Side-chain swaps in a minibinder against a FAS1 domain-containing protein

The site on this FAS1 domain-containing protein from Burkholderiales posed a problem of mixed chemistry. Its helices set alanines, leucines and methionines among lysines and acidic residues, so a binder had to cover nonpolar surface while accommodating nearby charges. All structures and outcomes described here came from computational prediction, and none was measured in an assay.

Target sequence (possibly one domain of the protein): MKTHSLPALLFAATLALSAGTANASDLVDTADTSGGFKMFLASVKAAGMTDSLRHQGPFTVFAPSDEAFAKLPEGEVESLMKDKAKLARMLSRHIVPGKLLVAEVKPGPVKTIQGDSIKLTSDNGMITVDGARVTQSDLKADNGVIQVIDKVILP

Starting binder, 91 residues: SDEEFLRKYYDDEEELRRFKRLVEEGRYREALRMLLERMLAKIKELRAEGAPREEVREYILEMLDVYMTQDVPTDDEEIEVLIEAMKLMKQ

Computed backbone of the complex, before any changes:
């Protein structure tokens, strides 16, 4: 029944970067292997949403980069991290049902998994999501796709 | 290696042995918290020593990576440690 020790997990993170990423990767694995989403993924774990992103879908995840996440005001980060339900609501605005590849994006509102809407724009291949710009597109996972954005989507 | 990684953070042999004992005993929640606290302390030392912002950032991101990759439930003290690390990212 023994699966991992902390030292072995540290090595496994390094190996995942180098070895086992080509097939059968969920949204969490894909974001982790891509790198640059450590603040977002840590927030997903703190909100208790990791299993949903691994096992449900298909989803499109508008994932803020670490640089984008760091732009949040300090008080906002603390407020979100101390309130699990509030954090989950914020993160849910980044997730829409279905696989939305950037070539298939139609401007207009789209419903999130929480049921509220976010606004997509498309102008000469430049996509925005509630004003956040997609900077890297179509990171494919088994259960969805990741679109990298330059700002956190706030309610 | 695991040993090289741990030596990056642990200078005190007794502290390192205590961490390893927690892991050997299967006390992973306590071990993870101890490790995250040690990593945060290292980040604060680097900041106080005037290390370059990008170096400090790399240490913070490594700490977040350790947190999110472990299959261990989050507790309230870990949240406070994470908040401090995220605040330091902005500096």
């Amino acid at each position: 029944m023994k699966t991992h020790s902390l030292p072995a997990l540290l090595f496994a993170a390094t190996l995942a970067l180098s070895a086992g990423t080509a097939n059968a990767s969920d949204l969490v694995d894909t974001a982790d292997t891509s790198g640059g989403f450590k603040m977002f993924l840590a927030s997903v774990k703190a909100a208790g949403m990791t299993d949903s992103l691994r096992h449900q879908g298909p989803f499109t995840v508008f994932a803020p980069s670490d640089e984008a996440f760091a732009k949040l005001p300090e008080g906002e980060v603390e407020s979100l991290m101390k309130d699990k339900a509030k954090l989950a609501r914020m993160l849910s605005r980044h997730i829409v049902p279905g696989k939305l590849l950037v070539a298939e994006v139609k401007p207009g509102p789209v419903k999130t998994i929480q049921g509220d809407s976010i606004k997509l724009t498309s102008d000469n291949g430049m996509i925005t999501v509630d004003g956040a710009r997609v900077t890297q597109s179509d990171l494919k996972a088994d259960n969805g796709v990741i679109q990298v954005i330059d700002k956190v989507i706030l309610p | 290696s695991d040993e090289e990684f741990l030596r990056k953070y642990y200078d005190d042999e007794e502290e390192l042995r205590r961490f390893k004992r927690l892991v050997e005993e299967g006390r992973y929640r306590e071990a993870l918290r101890m490790l995250l606290e040690r990593m945060l302390a290292k980040i604060k030392e680097l900041r106080a020593e005037g290390a370059p912002r990008e170096e400090v950032r790399e240490y913070i991101l490594e700490m977040l990576d350790v947190y999110m990759t472990q299959d261990v439930p989050t507790d309230d003290e870990e949240i406070e440690v994470l908040i401090e690390a995220m605040k330091l990212m902005k500096q």

In the starting model, binder helix 4 lay against target K38, M39, A42 and K45, while helix 5 covered the stretch from target A70 to K82. Helices 1 and 2 met a nonpolar segment near the target's N-terminus. Each step was compared with the parent, the best design up to that point. All swaps refer to binder residues.

Step 1. R29->Q replaced a helix 3 arginine that had no lasting contact with the target. Predicted binding was stronger, and the variant became the parent. The glutamine made no lasting contact either, although the binder shifted on the target. Direct contacts did not explain the gain.

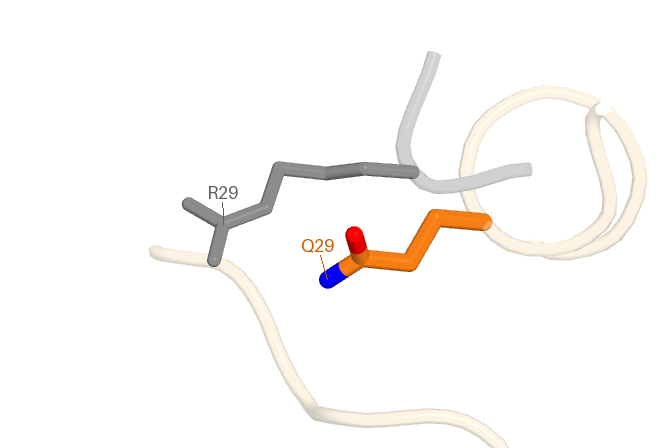
R29->Q, with no target residue near enough to draw; close-ups show the old side chain in gray, the new one in orange and target residues in blue. Only one of the repeated predictions is pictured each time, with dashes for its possible hydrogen bonds; some don't hold up in repeat predictions, and the text doesn't count them.

Step 2. M89->F changed a helix 5 methionine that rested on target M39. The variant came out ahead in the prediction and was carried forward. The phenylalanine kept M39 and also reached target D66 and A70. Binder K90 gained packing on A70, while binder M86 lost its contact with M39. A broad, rigid ring probably covered this patch more fully than a slender methionine could.

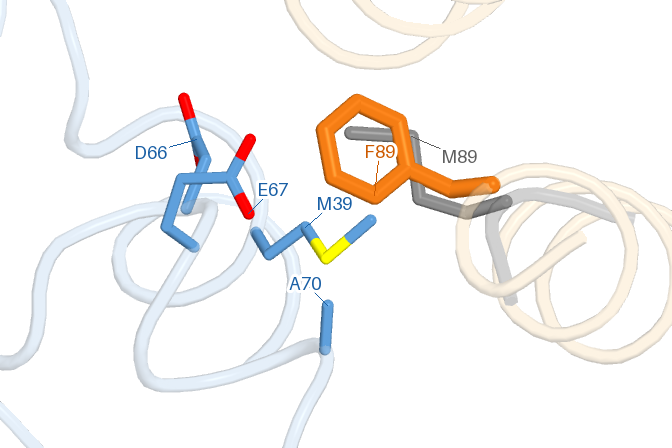
M89->F beside target M39, D66, E67 and A70.

Step 3. T69->S removed a methyl group from a helix 4 residue that only grazed target T14 and D32. Predicted binding was essentially unchanged, and the parent stayed. The serine had no steady contact, binder M68 lost its packing on target D32, and binder M86 regained target M39. The threonine methyl seemed to contribute little.

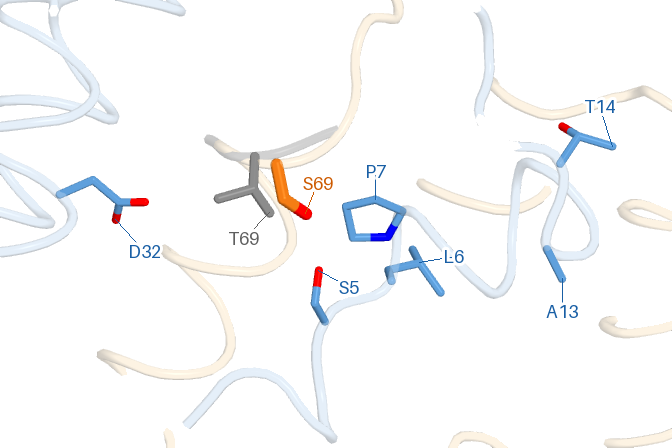
T69->S with nearby target residues, including T14 and D32.

Step 4. F19->G + L82->R altered a helix 2 phenylalanine with no persistent target contact and a helix 5 leucine that lay on target M81. The pair came out far behind in the prediction and was dropped. The binder could no longer be placed with confidence, so no new contacts could be assigned. Glycine may have destabilized helix 2, or arginine may have put a charge on a nonpolar surface, but neither swap was tested alone.

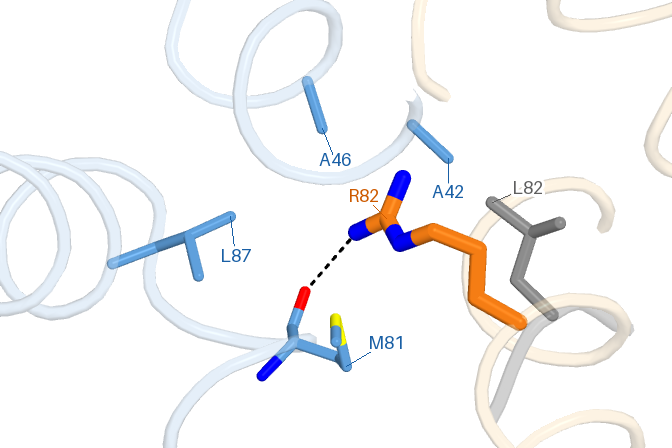
L82->R near target A42, A46, M81 and L87.

Step 5. Y67->F removed the hydroxyl from a helix 4 tyrosine. In the parent, this residue packed on target A42 and K45, made a backbone hydrogen bond with K45, and hydrogen-bonded to the backbone of target A46. Predicted binding was weaker, so the tyrosine stayed. Phenylalanine packed on A42, K45 and A46 and kept the K45 bond, but lost the bond to A46. That loss was the likely cost, since a bare ring offers nothing to a polar backbone group.

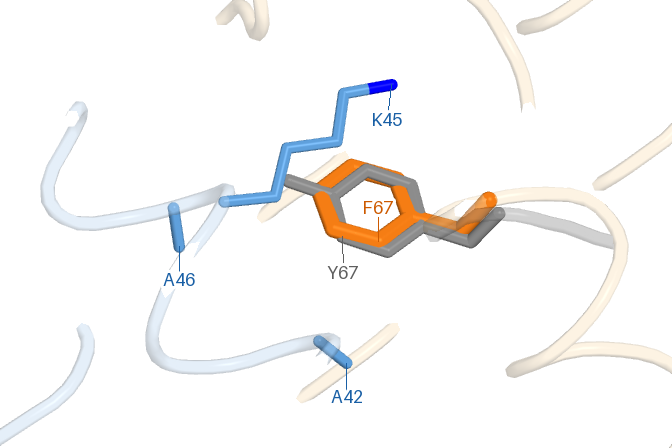
Y67->F against target A42, K45 and A46.

Step 6. L61->I + Y67->L combined a swap at the helix 4 leucine touching target K38 and D66 with another at the tyrosine spanning target A42, K45 and A46. Predicted binding was much weaker, and neither swap was kept. I61 retained only K38, and L67 merely brushed K45. Binder T74 and L82 picked up contacts nearby, but binder L64, M68 and K90 each lost some. Losing both ring and hydroxyl at position 67 was a plausible cause, though the isoleucine may have contributed.

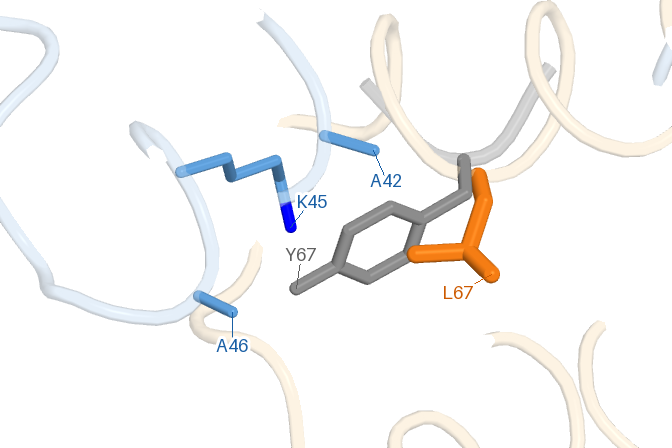
Y67->L against target A42, K45 and A46.

Step 7. L6->M + K87->R changed a helix 1 leucine without steady target contact and a helix 5 lysine that formed a salt bridge with target E78. The variant finished about level with the parent in the prediction and was not adopted. Binder M6 reached target P7, and R87 paired with target E74 in place of E78. Trading one glutamate partner for another plausibly left the balance as it was.

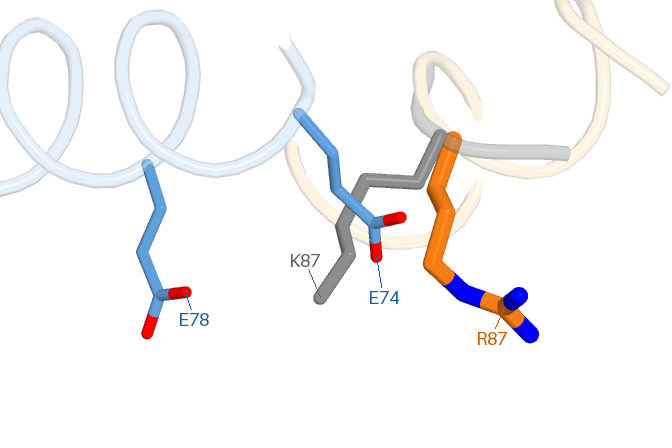
K87->R near target E74 and E78.

Step 8. F19->L put an aliphatic side chain in place of the helix 2 ring, which did not engage the target. Predicted binding hardly moved, and the parent was retained. The leucine likewise made no steady contact. Position 19 apparently did not need to be aromatic, although whether it could tolerate glycine remained open.

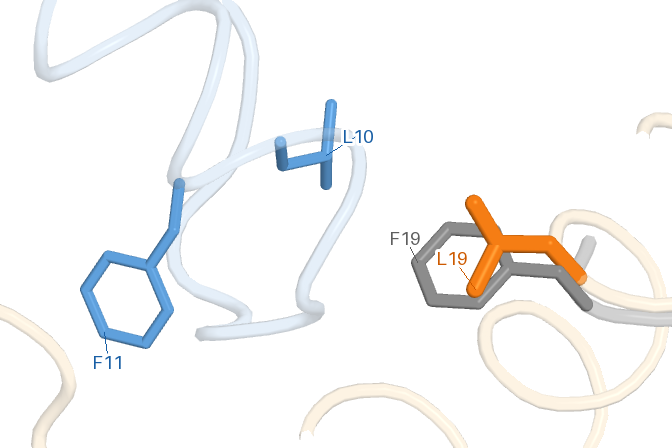
F19->L with target L10 and F11.

Step 9. F5->L + Y28->W replaced a helix 1 phenylalanine, which had no steady target contact in the parent, and a helix 3 tyrosine that skimmed target L10. The prediction showed no real difference, so both swaps were set aside. Binder L5 stayed clear of the target and W28 only grazed target F11, while binder D2 and Q70 gained packing on target L9 and F11, respectively. Contacts with this N-terminal segment seemed easy to rearrange at little gain or cost.

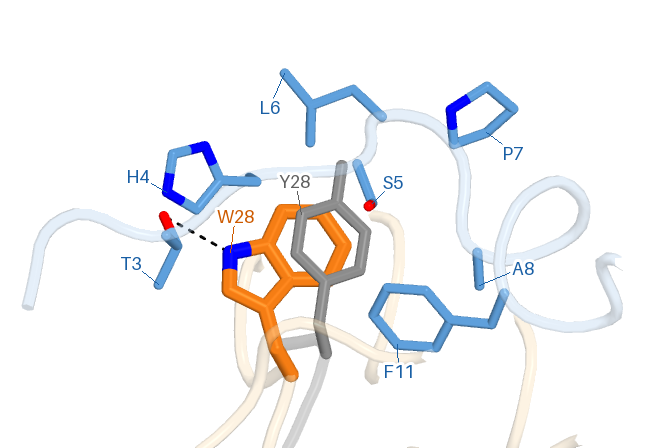
Y28->W beside the target's N-terminal residues, including L6, P7 and F11.

Step 10. Y67->D put a short acidic side chain where tyrosine had covered target A42 and K45 and bonded to the A46 backbone. It came out far behind in the prediction and was discarded. The aspartate formed a salt bridge with K45 and kept the backbone bond to it, but lost the packing and the A46 bond. An exposed ion pair apparently could not replace them. Together with steps 5 and 6, this suggested that both the ring and its hydroxyl mattered.

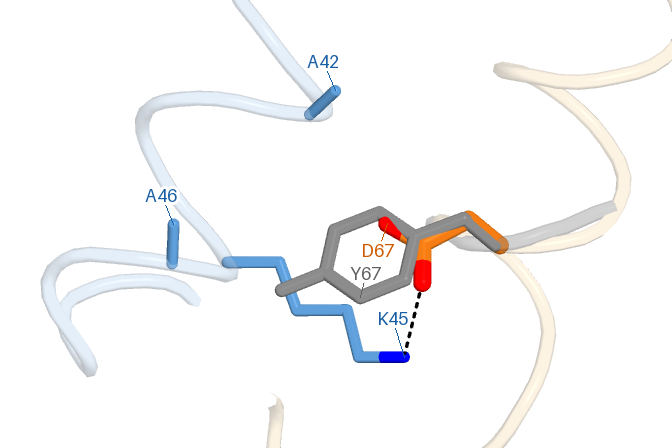
Y67->D against target A42, K45 and A46.

Step 11. D2->E + M68->Y changed a helix 1 aspartate touching target F11 and a helix 4 methionine lying on target D32 and L41. The pair gave stronger predicted binding and became the parent. Y68 hydrogen-bonded to D32 and packed on target D32, K38, L41, A42 and K45. Binder E2 lay on target L6 and L9, the pose shifted, and binder Y28 settled on target F11. Tyrosine plausibly suited this spot by laying its ring on nonpolar residues and lysine stems while offering a hydroxyl to the aspartate, but its effect was not separated from that of E2.

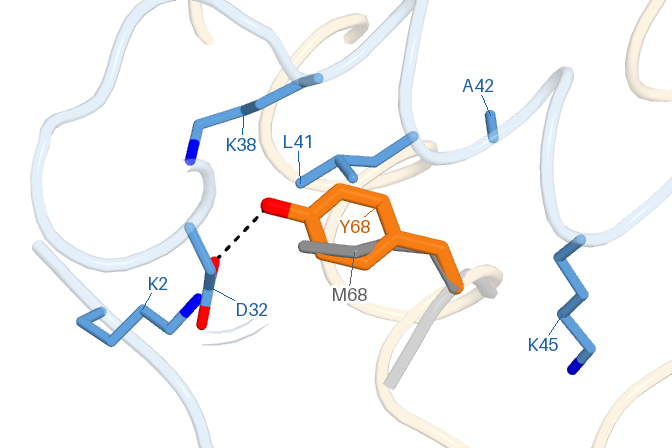
M68->Y among target residues including D32, K38, L41, A42 and K45.

Step 12. E2->I replaced the helix 1 glutamate resting on target L6 and L9. Predicted binding stayed about the same, and the glutamate was kept. Isoleucine made no lasting contact, and binder V23 lost target L10. The contacts at position 2 thus appeared dispensable, which pointed indirectly to Y68 as the main source of the previous gain.

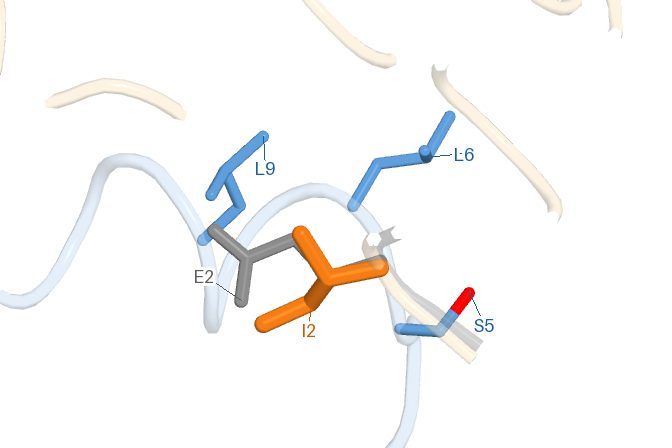
E2->I near target S5, L6 and L9.

Step 13. L64->P substituted a leucine within helix 4 that packed on target K38, M39 and A42. Predicted binding was far weaker, and the swap was rejected. The binder moved to a different pose, with P64 just grazing target A12 and binder T69 meeting target V28, D32 and R54. The salt bridge from binder R57 to target E67 disappeared, as did the packing of binder L61 on target K38. Proline lacks a backbone amide hydrogen, so it probably distorted the helix as well as removing a central nonpolar contact.

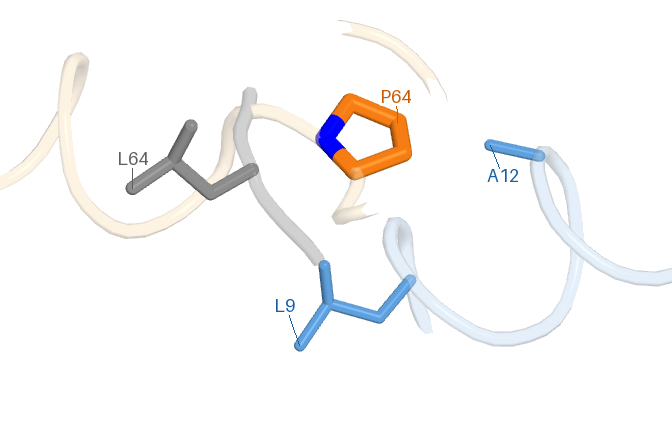
L64->P with target L9 and A12, the old binder laid onto the new pose.

Step 14. Y28->I + E80->D altered the helix 3 tyrosine on target F11 and the helix 5 glutamate that formed a salt bridge with target K82. The variant came out neither ahead nor behind in the prediction, leaving the parent in place. I28 only brushed target L9, and the shorter D80 hardly reached K82. Both original contacts were probably peripheral.

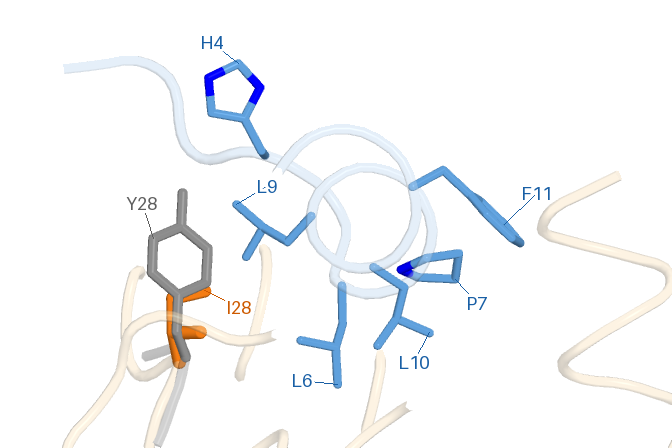
Y28->I beside target residues including L9, L10 and F11.

Step 15. F89->Y added a hydroxyl to the helix 5 ring covering target M39, D66 and A70. Predicted binding was comparable, and phenylalanine was retained. Tyrosine kept M39 and A70, lost D66 and formed no hydrogen bond to the target. The ring appeared to be the useful feature here, with no evident partner for a hydroxyl.

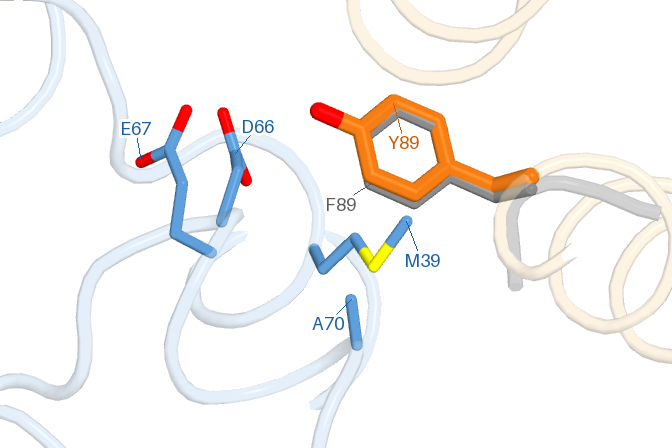
F89->Y beside target M39, D66, E67 and A70.

The best design overall came from step 11 and carried D2->E + R29->Q + M68->Y + M89->F. It came out far ahead of the starting binder in the prediction, with a confidently modelled interface.

Final binder: SEEEFLRKYYDDEEELRRFKRLVEEGRYQEALRMLLERMLAKIKELRAEGAPREEVREYILEMLDVYYTQDVPTDDEEIEVLIEAMKLFKQ

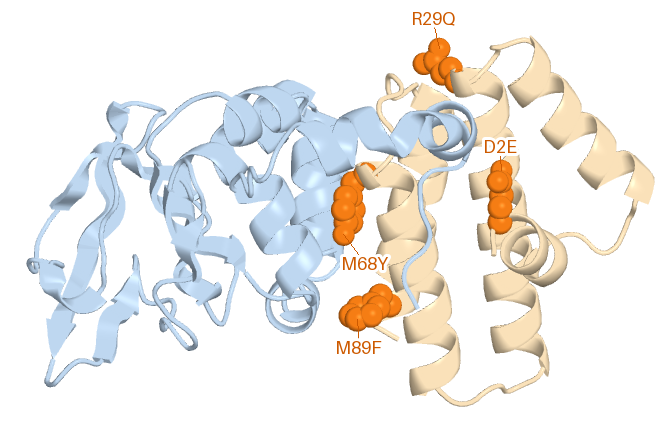
The final complex, with the target in pale blue, the binder in pale orange and side chains that differ from the start as orange spheres.

Taken together, the predictions favored an interface carried by binder helices 4 and 5. On helix 4, they favored leucine at 64 against target K38, M39 and A42, and tyrosine at 67, packing on target A42 and K45 and bonding to the A46 backbone. Tyrosine at 68, reaching target D32, was favored as part of a paired swap. On helix 5, position 89 did best with an aromatic ring over target M39 and A70, and nonpolar I79, L82, I83 and M86 covered target M81 in the final model. Glutamine was preferred to arginine at binder position 29, for no clear reason, while swaps around the target's N-terminal segment and the outer salt bridges mostly made little difference. The predictions argued against proline at 64, against giving up the ring or hydroxyl at 67, even for a salt bridge, and against combining glycine at 19 with arginine at 82.